# Refining a nanobody against a DUF5753 domain-containing protein

The target, a DUF5753 domain-containing protein from Actinomycetes: MEWARAARAGMRRLGDLHSITTYQRTTTFRIHEPAVLPGIVQTEAYQRRMLAWWYGFLNAPDDTEAVLAMRAQRTAVALHPSKRIAIVLGEQAVRTRRGTPEEHADQLSHLMSVARSPYVSVGIIPADAQRRAIASIGFWIFDEAAVALETPTAAIKVTRPNEIELYVELFNQLQAEAIYGHDARRLIAEVIARL

The starting nanobody, numbered sequentially rather than by an antibody scheme: QVQLQESGGGLVQAGDSLRLSCAASGRTFSIVAYGWFRQAPGKEREFVAASGANTYYADSVKGRFTISRNNAKNTVYLQMNSLKPEDTAVYYCVASPFQPSESTGYPNAYDYWGQGTQVTVSS

Backbone model:
């Protein structure tokens, strides 16, 4: 099991797609996450909560500081003016609290700050939106070169051009269902107000 | 690939109106946002307007310029009213497969650029 082996090695990612090398050579990131915030927009507190759960759940050696350092390096590479970052979130990704109300408010404020960057586009699909596209699992598209998906037990890499084109089309339909700008910020502000 | 071709530029007098058109061809189904930039002689490219999920205008053109689209024809328009000499520039049609952020003045947010059309406004 790829995930079981990765967990025993301490939550470091084993797929070559989520690597410094992949992020460095990628110009355009298309990211869909229905239920969790993408790693490149997570605060350190959010990441620590996620890692603590995984280490406990998988009974794996705690490698938190090494994982945080590697994730900080990847984030610095991705959140750079030379890149194009398009993120489409499900509303649940914004609402699910991983830590204290204060930690979650800080996380959402950070998300809003990233969304103001001129090379970043953040859309949110409202929970009550009429949905046409069917996308039950998150995925990352790196240029038109590869797609990464994860399940609890596997990392999936898609490299066939015809399949990648379908993921790009799926992403385009998800973009069409999302709200942006002031409407997206209003939704985030509403979540913060209820914490 | 997507190709963009502007038309409708020309010489007009201050106070006149002019309508620019931009025809998109190629893989246009992937385009979710269109826009216009302009560049006056000796100056940097300047954002004018963008149309995607939201519509944005530069402060210098709000109330005078209107961006619109005909998706069936893959065409975007810029209606320019109450033209001023400072509107003199080469106007570029731009397009992106991504929704623009609120910081819409970033040229690298737009993947496709037309060749430009000259608009000259005399006093």

All structures and binding outcomes described here were predicted by computer, not measured.

## Trial 1

The replacements Y56→I in CDR2 and F98→H in CDR3 together scored far below the starting design. Binder Y56 had only grazed target G181, but F98 had nestled against target T28, R30, R84 and A86, all on strands, and F171 on a helix. Histidine is smaller and more polar than phenylalanine and may have suited that site poorly. The variant could not be placed with confidence, however, and neither replacement was tested alone.

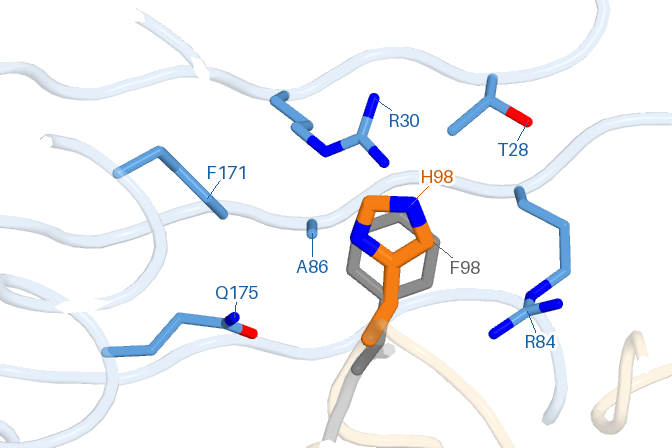
F98→H overlaid on the earlier pose, with the old side chain in gray, the new one in orange, and target T28, R30, R84, A86, F171 and Q175 in blue. Only one of the repeated predictions is pictured each time, with dashes for its possible hydrogen bonds; the discussion ignores those that don't recur across predictions.

## Trial 2

With S103→G, Y106→I and N108→A in CDR3, the design scored about level with the start, which remained the best design so far. Binder G103 lost the serine's hydrogen bond to the target R116 backbone and its packing on P118. I106 lay against that proline as tyrosine had, while A108 traded a backbone hydrogen bond to target R84 for packing on P118 and Y119. Other contacts appeared, including a salt bridge from binder R27 to target E144, so gains and losses may have cancelled.

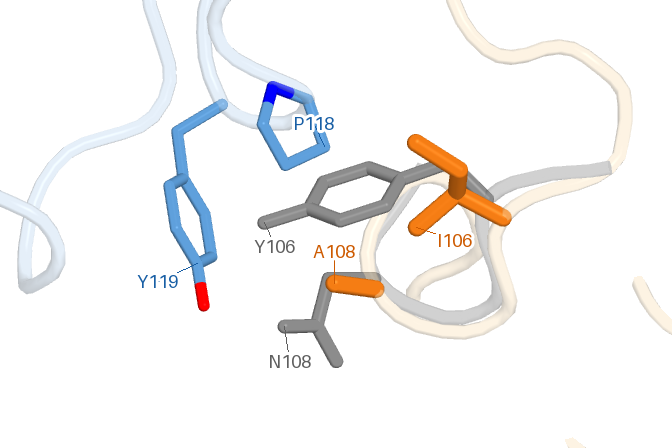
N108→A and Y106→I beside target P118 and Y119, with the old binder overlaid on the new pose.

## Trial 3

The modelled interface deteriorated sharply with V32→G in CDR1 plus S103→I and N108→Y. Binder V32 had brushed target Q175, while S103 and N108 had formed hydrogen bonds with target R116 and R84. No reliable pose emerged. Since smaller residues had been tolerated at 103 and 108, crowding is one possible cause, though the flexible glycine at 32 could also have unsettled CDR1.

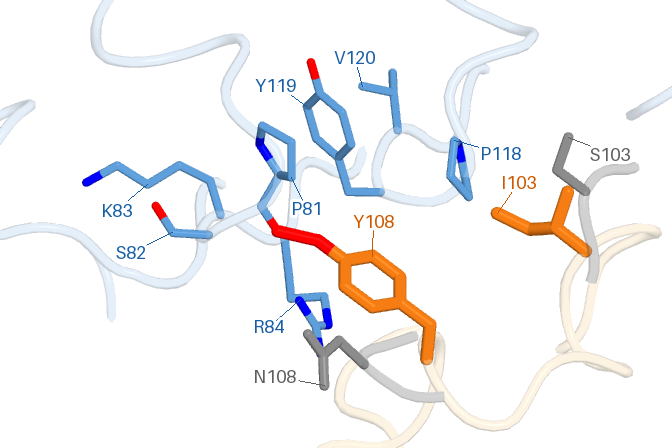
N108→Y and S103→I near target P81, R84, P118 and Y119.

## Trial 4

On its own, S30→Y in CDR1 scored below the starting design. The binder's serine had made only glancing contact with N172 on a target helix. The tyrosine variant had no dependable pose, so contacts could not explain why the larger side chain fared worse in this setting.

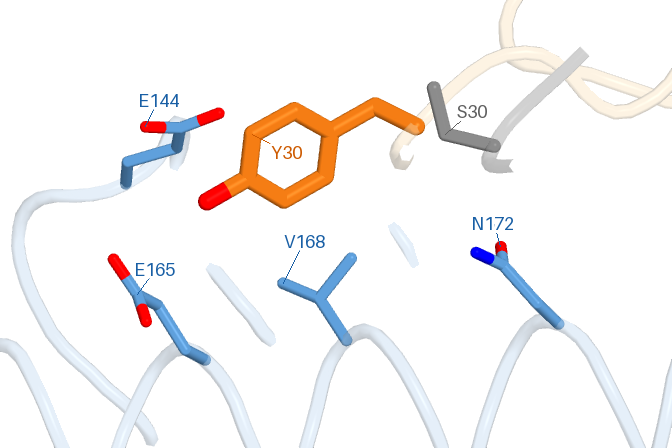
S30→Y near target E144, E165, V168 and N172.

## Trial 5

Combining Y56→Q, S101→K and D111→Y was expected to hurt binding badly. Binder Y56 and S101 had only skimmed the target, the latter around A115 and P118, whereas D111 had formed a salt bridge with target R84. The variant's placement was uncertain. Removing an acid and adding a lysine plausibly worked against this arginine-rich surface, but the individual effects could not be separated.

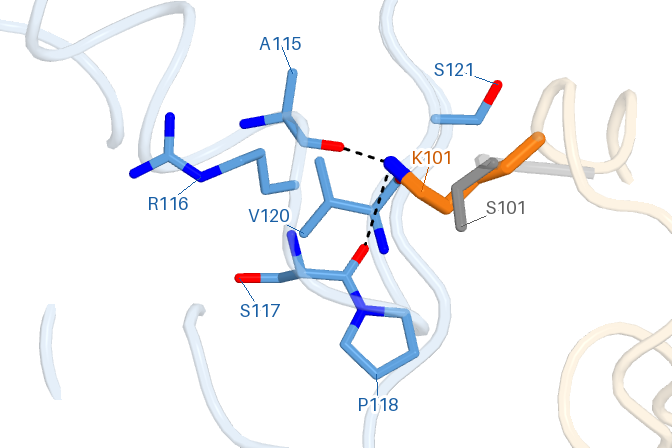
S101→K beside the target stretch from A115 to S121.

## Trial 6

F29→S in CDR1, with P97→E and P100→F in CDR3, scored far above the starting design. Binder E97 kept the proline's backbone hydrogen bond to target Q175 and added a salt bridge to R30 on a target strand. Binder V32 and Q99 also gained contacts with Q175. The other new residues touched only lightly: S29 at target E169 and N172, and F100 at Y180 and G181.

The charge pair was the most visible gain, but removing the prolines may also have let CDR3 settle differently, so no single replacement could take the credit. All three were carried forward in the best design so far.

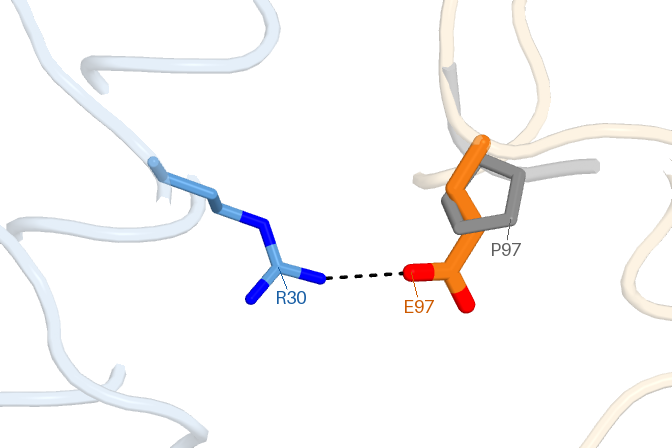
P97→E next to target R30.

## Trial 7

The modelled interface improved again with S29→H and S30→Y, and both were kept. Where the binder's serines had hardly reached the target helix, H29 now packed on E169 and hydrogen-bonded to it. Y30 spread across target V168, E169 and N172 and also hydrogen-bonded to E169. Both rings offer a broad face for packing and a hydrogen-bond donor suited to a carboxylate.

The same S30→Y had scored lower in trial 4. Its value therefore appeared to depend on context, perhaps on the neighbor at 29 or on the altered CDR3.

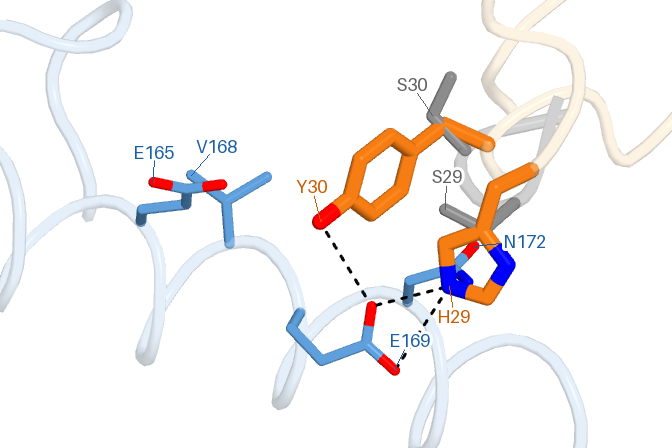
S30→Y and S29→H against target E165, V168, E169 and N172.

## Trial 8

The single replacement F98→Y scored far below the best design so far. The tyrosine still lay against target T28, R30, R84 and A86, and even gained a hydrogen bond to R30. However, the packing on target F171 disappeared, as did that of binder V32 on Q175. As only a hydroxyl had been added, the site seemed to be closely fitted to a plain phenyl ring, and a new hydrogen bond did not make up for disturbing it.

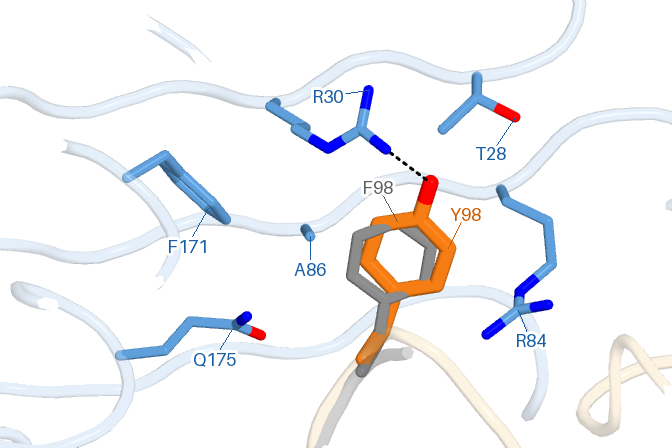
F98→Y among target T28, R30, R84, A86, F171 and Q175.

## Trial 9

E102→I and Y106→F, both in CDR3, were expected to hurt. Binder I102 still packed on target R116 and R185, but lacked the glutamate's salt bridge to R185. F106 stayed on target P118 while losing the tyrosine's hydrogen bond to the P81 backbone. Binder R27 also came close to the like-charged target R30. Each replacement had preserved packing while removing a polar interaction, which probably contributed to the decline.

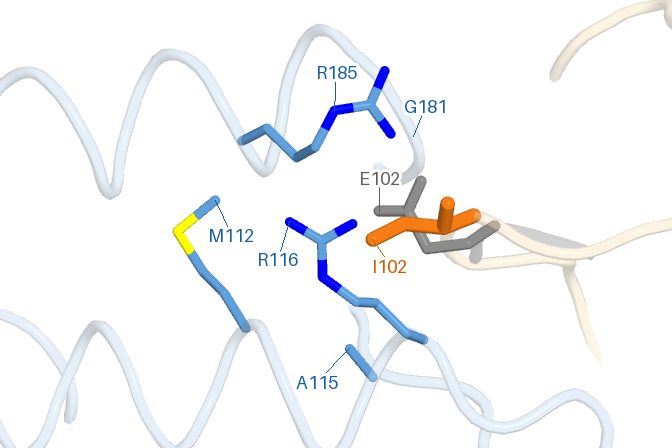
E102→I near target A115, R116, G181 and R185.

## Trial 10

With Y30→K, F100→R and Y106→L, the modelled interface deteriorated greatly. Binder K30 gave up the tyrosine's hold on the helix and formed a salt bridge with target E144, but this put it near the positive target R30. Binder R100 gained a hydrogen bond to the target P118 backbone, while L106 lost the one to P81.

The effects spread: binder H29 switched its hydrogen bond from target E169 to E165, and F98 lost touch with target F171. The new polar contacts apparently did not compensate for the disrupted fit.

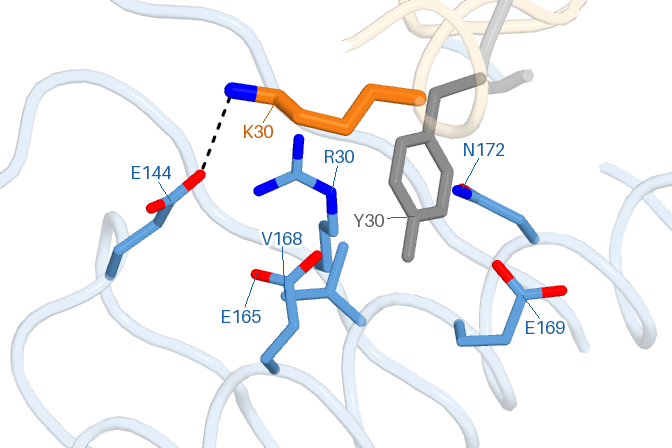
Y30→K near target R30, E144, E165, V168, E169 and N172.

## Trial 11

A variant carrying N54→H in CDR2, S103→D and Y106→N scored well below the best design so far, a large drop. Binder H54 lost the asparagine's hydrogen bond to the target Y180 backbone. D103 no longer packed on target P118, and N106 reached that proline but not the P81 backbone. Farther away, binder Y30 lost its grip on target E169. The damage was dispersed and could not be traced to one replacement.

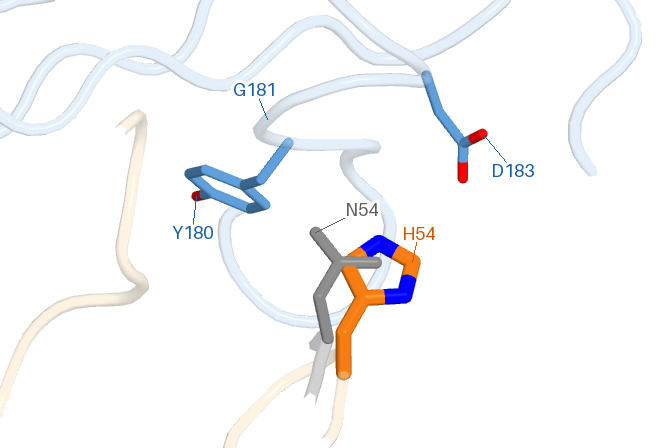
N54→H beside target Y180, G181 and D183.

## Trial 12

F98→H, Q99→V and S101→Y together were expected to hurt severely. Binder F98 had filled the site by target F171, Q99 had packed on Q175 and Y180 while its backbone bonded to S121 and Q175, and S101 had hydrogen-bonded to the V122 backbone. No trustworthy pose remained after this central stretch of CDR3 was altered. As in trial 1, histidine at 98 was a suspect, but not an isolated one.

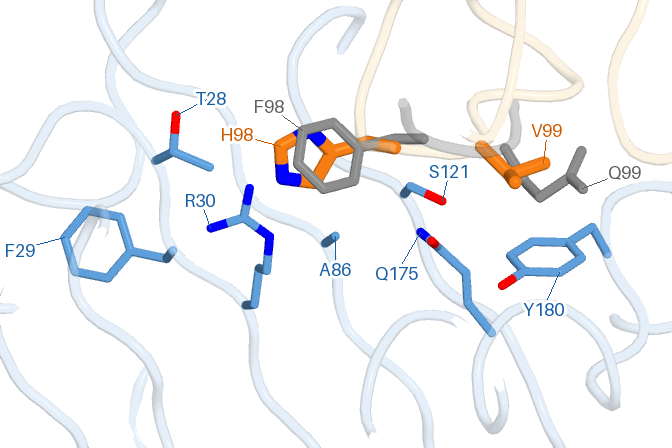
F98→H and Q99→V near target T28, R30, A86, S121, Q175 and Y180.

## Trial 13

The combination of Y30→R, F98→S and S101→L scored far below the best design so far. It removed the binder rings that had rested on the target's V168–N172 stretch and beside F171, along with the serine that had bonded to V122. The model could not settle on a pose. Serine was presumably too small to fill the space left by F98, although the other replacements may have contributed.

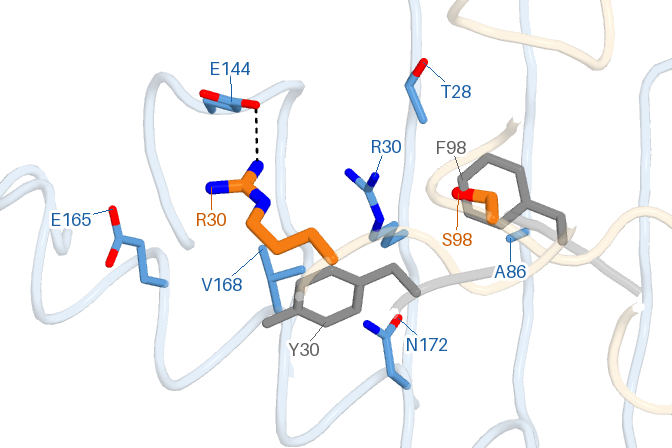
Y30→R and F98→S near target T28, R30, A86, E144, V168 and N172.

## Trial 14

N108→P alone improved the modelled interface and was carried forward. By this stage binder N108 only grazed target R84, and the proline did the same, so direct contacts did not explain the gain. Proline restricts the backbone and may have steadied CDR3 in a useful shape.

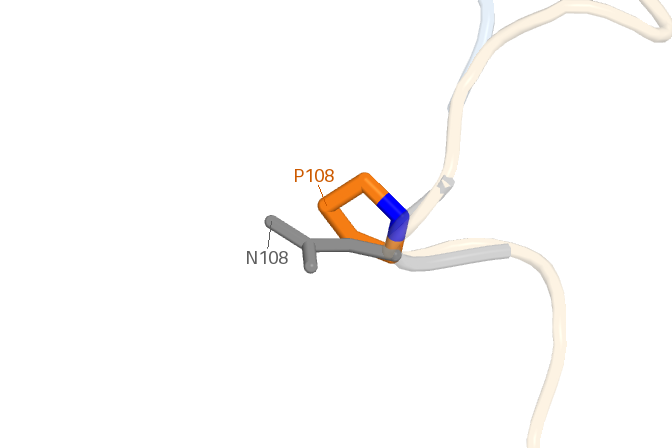
N108→P, with no target residue close enough to be drawn.

## Trial 15

R27→K in CDR1, paired with S103→D, scored below the best design so far. Binder R27 had formed a salt bridge with E144 in a target loop, but the lysine made no lasting contact despite carrying the same charge. D103 packed on target P118 as serine had, and binder H29 lost its packing on E169. Arginine's longer reach may have mattered, though the aspartate could not be ruled out.

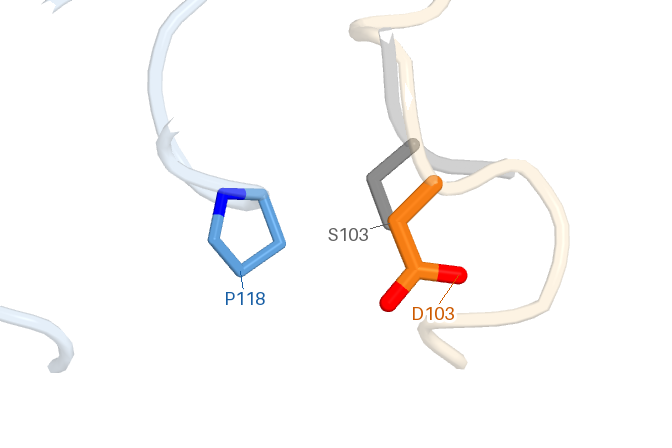
S103→D beside target P118.

## Trial 16

The modelled interface deteriorated steeply with V32→L, F98→I and Y106→I. Binder L32 kept the packing on target Q175, and I106 stayed on P118 and Y119 without the hydrogen bond to P81. I98 touched only target R84 and A86, leaving T28, R30 and F171 behind. Binder R27 also lost its salt bridge. Together with trial 8, this suggested that position 98 needed phenylalanine's shape as well as its nonpolar character.

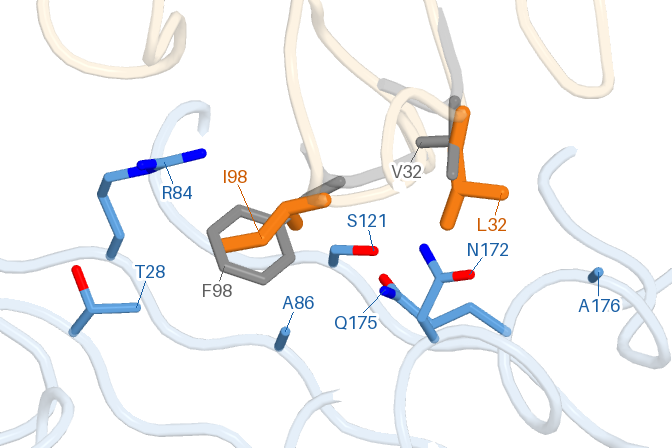
F98→I and V32→L near target T28, R84, A86, N172 and Q175.

## What the predictions favor

The best design overall came from trial 14. It carried F29→H, S30→Y, P97→E, P100→F and N108→P relative to the start, scored far above it, and had a confidently predicted interface.

Its sequence: QVQLQESGGGLVQAGDSLRLSCAASGRTHYIVAYGWFRQAPGKEREFVAASGANTYYADSVKGRFTISRNNAKNTVYLQMNSLKPEDTAVYYCVASEFQFSESTGYPPAYDYWGQGTQVTVSS

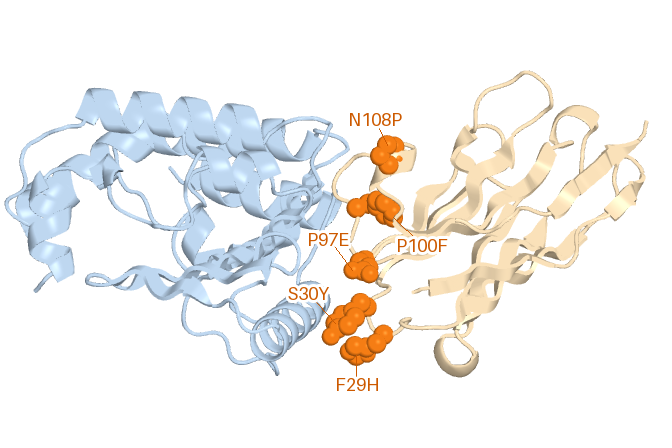
The final complex, with the target in pale blue, the binder in pale orange, and side chains that differ from the start as orange spheres.

The predictions favor a binder centered on F98, whose ring fits among target T28, R30, R84, A86 and F171. Around it, they favor acids at binder 97, 102 and 111 to pair with target R30, R185 and R84, and arginine at 27 to reach E144. The target helix around E169 suits rings that donate hydrogen bonds, here H29 and Y30, though the tyrosine helped only in combination with other replacements.

Binder V32 and Q99 support the interface at target Q175, while N54, S101 and Y106 supply hydrogen bonds to the target backbone. Proline is favored at 108, apparently for reasons of loop shape.

The clearest thing to avoid is replacing F98, even with tyrosine. Evidence from combined replacements also argues against removing the paired acids, placing positive charge near target R30, or giving up the CDR1 packing on the helix for a new salt bridge.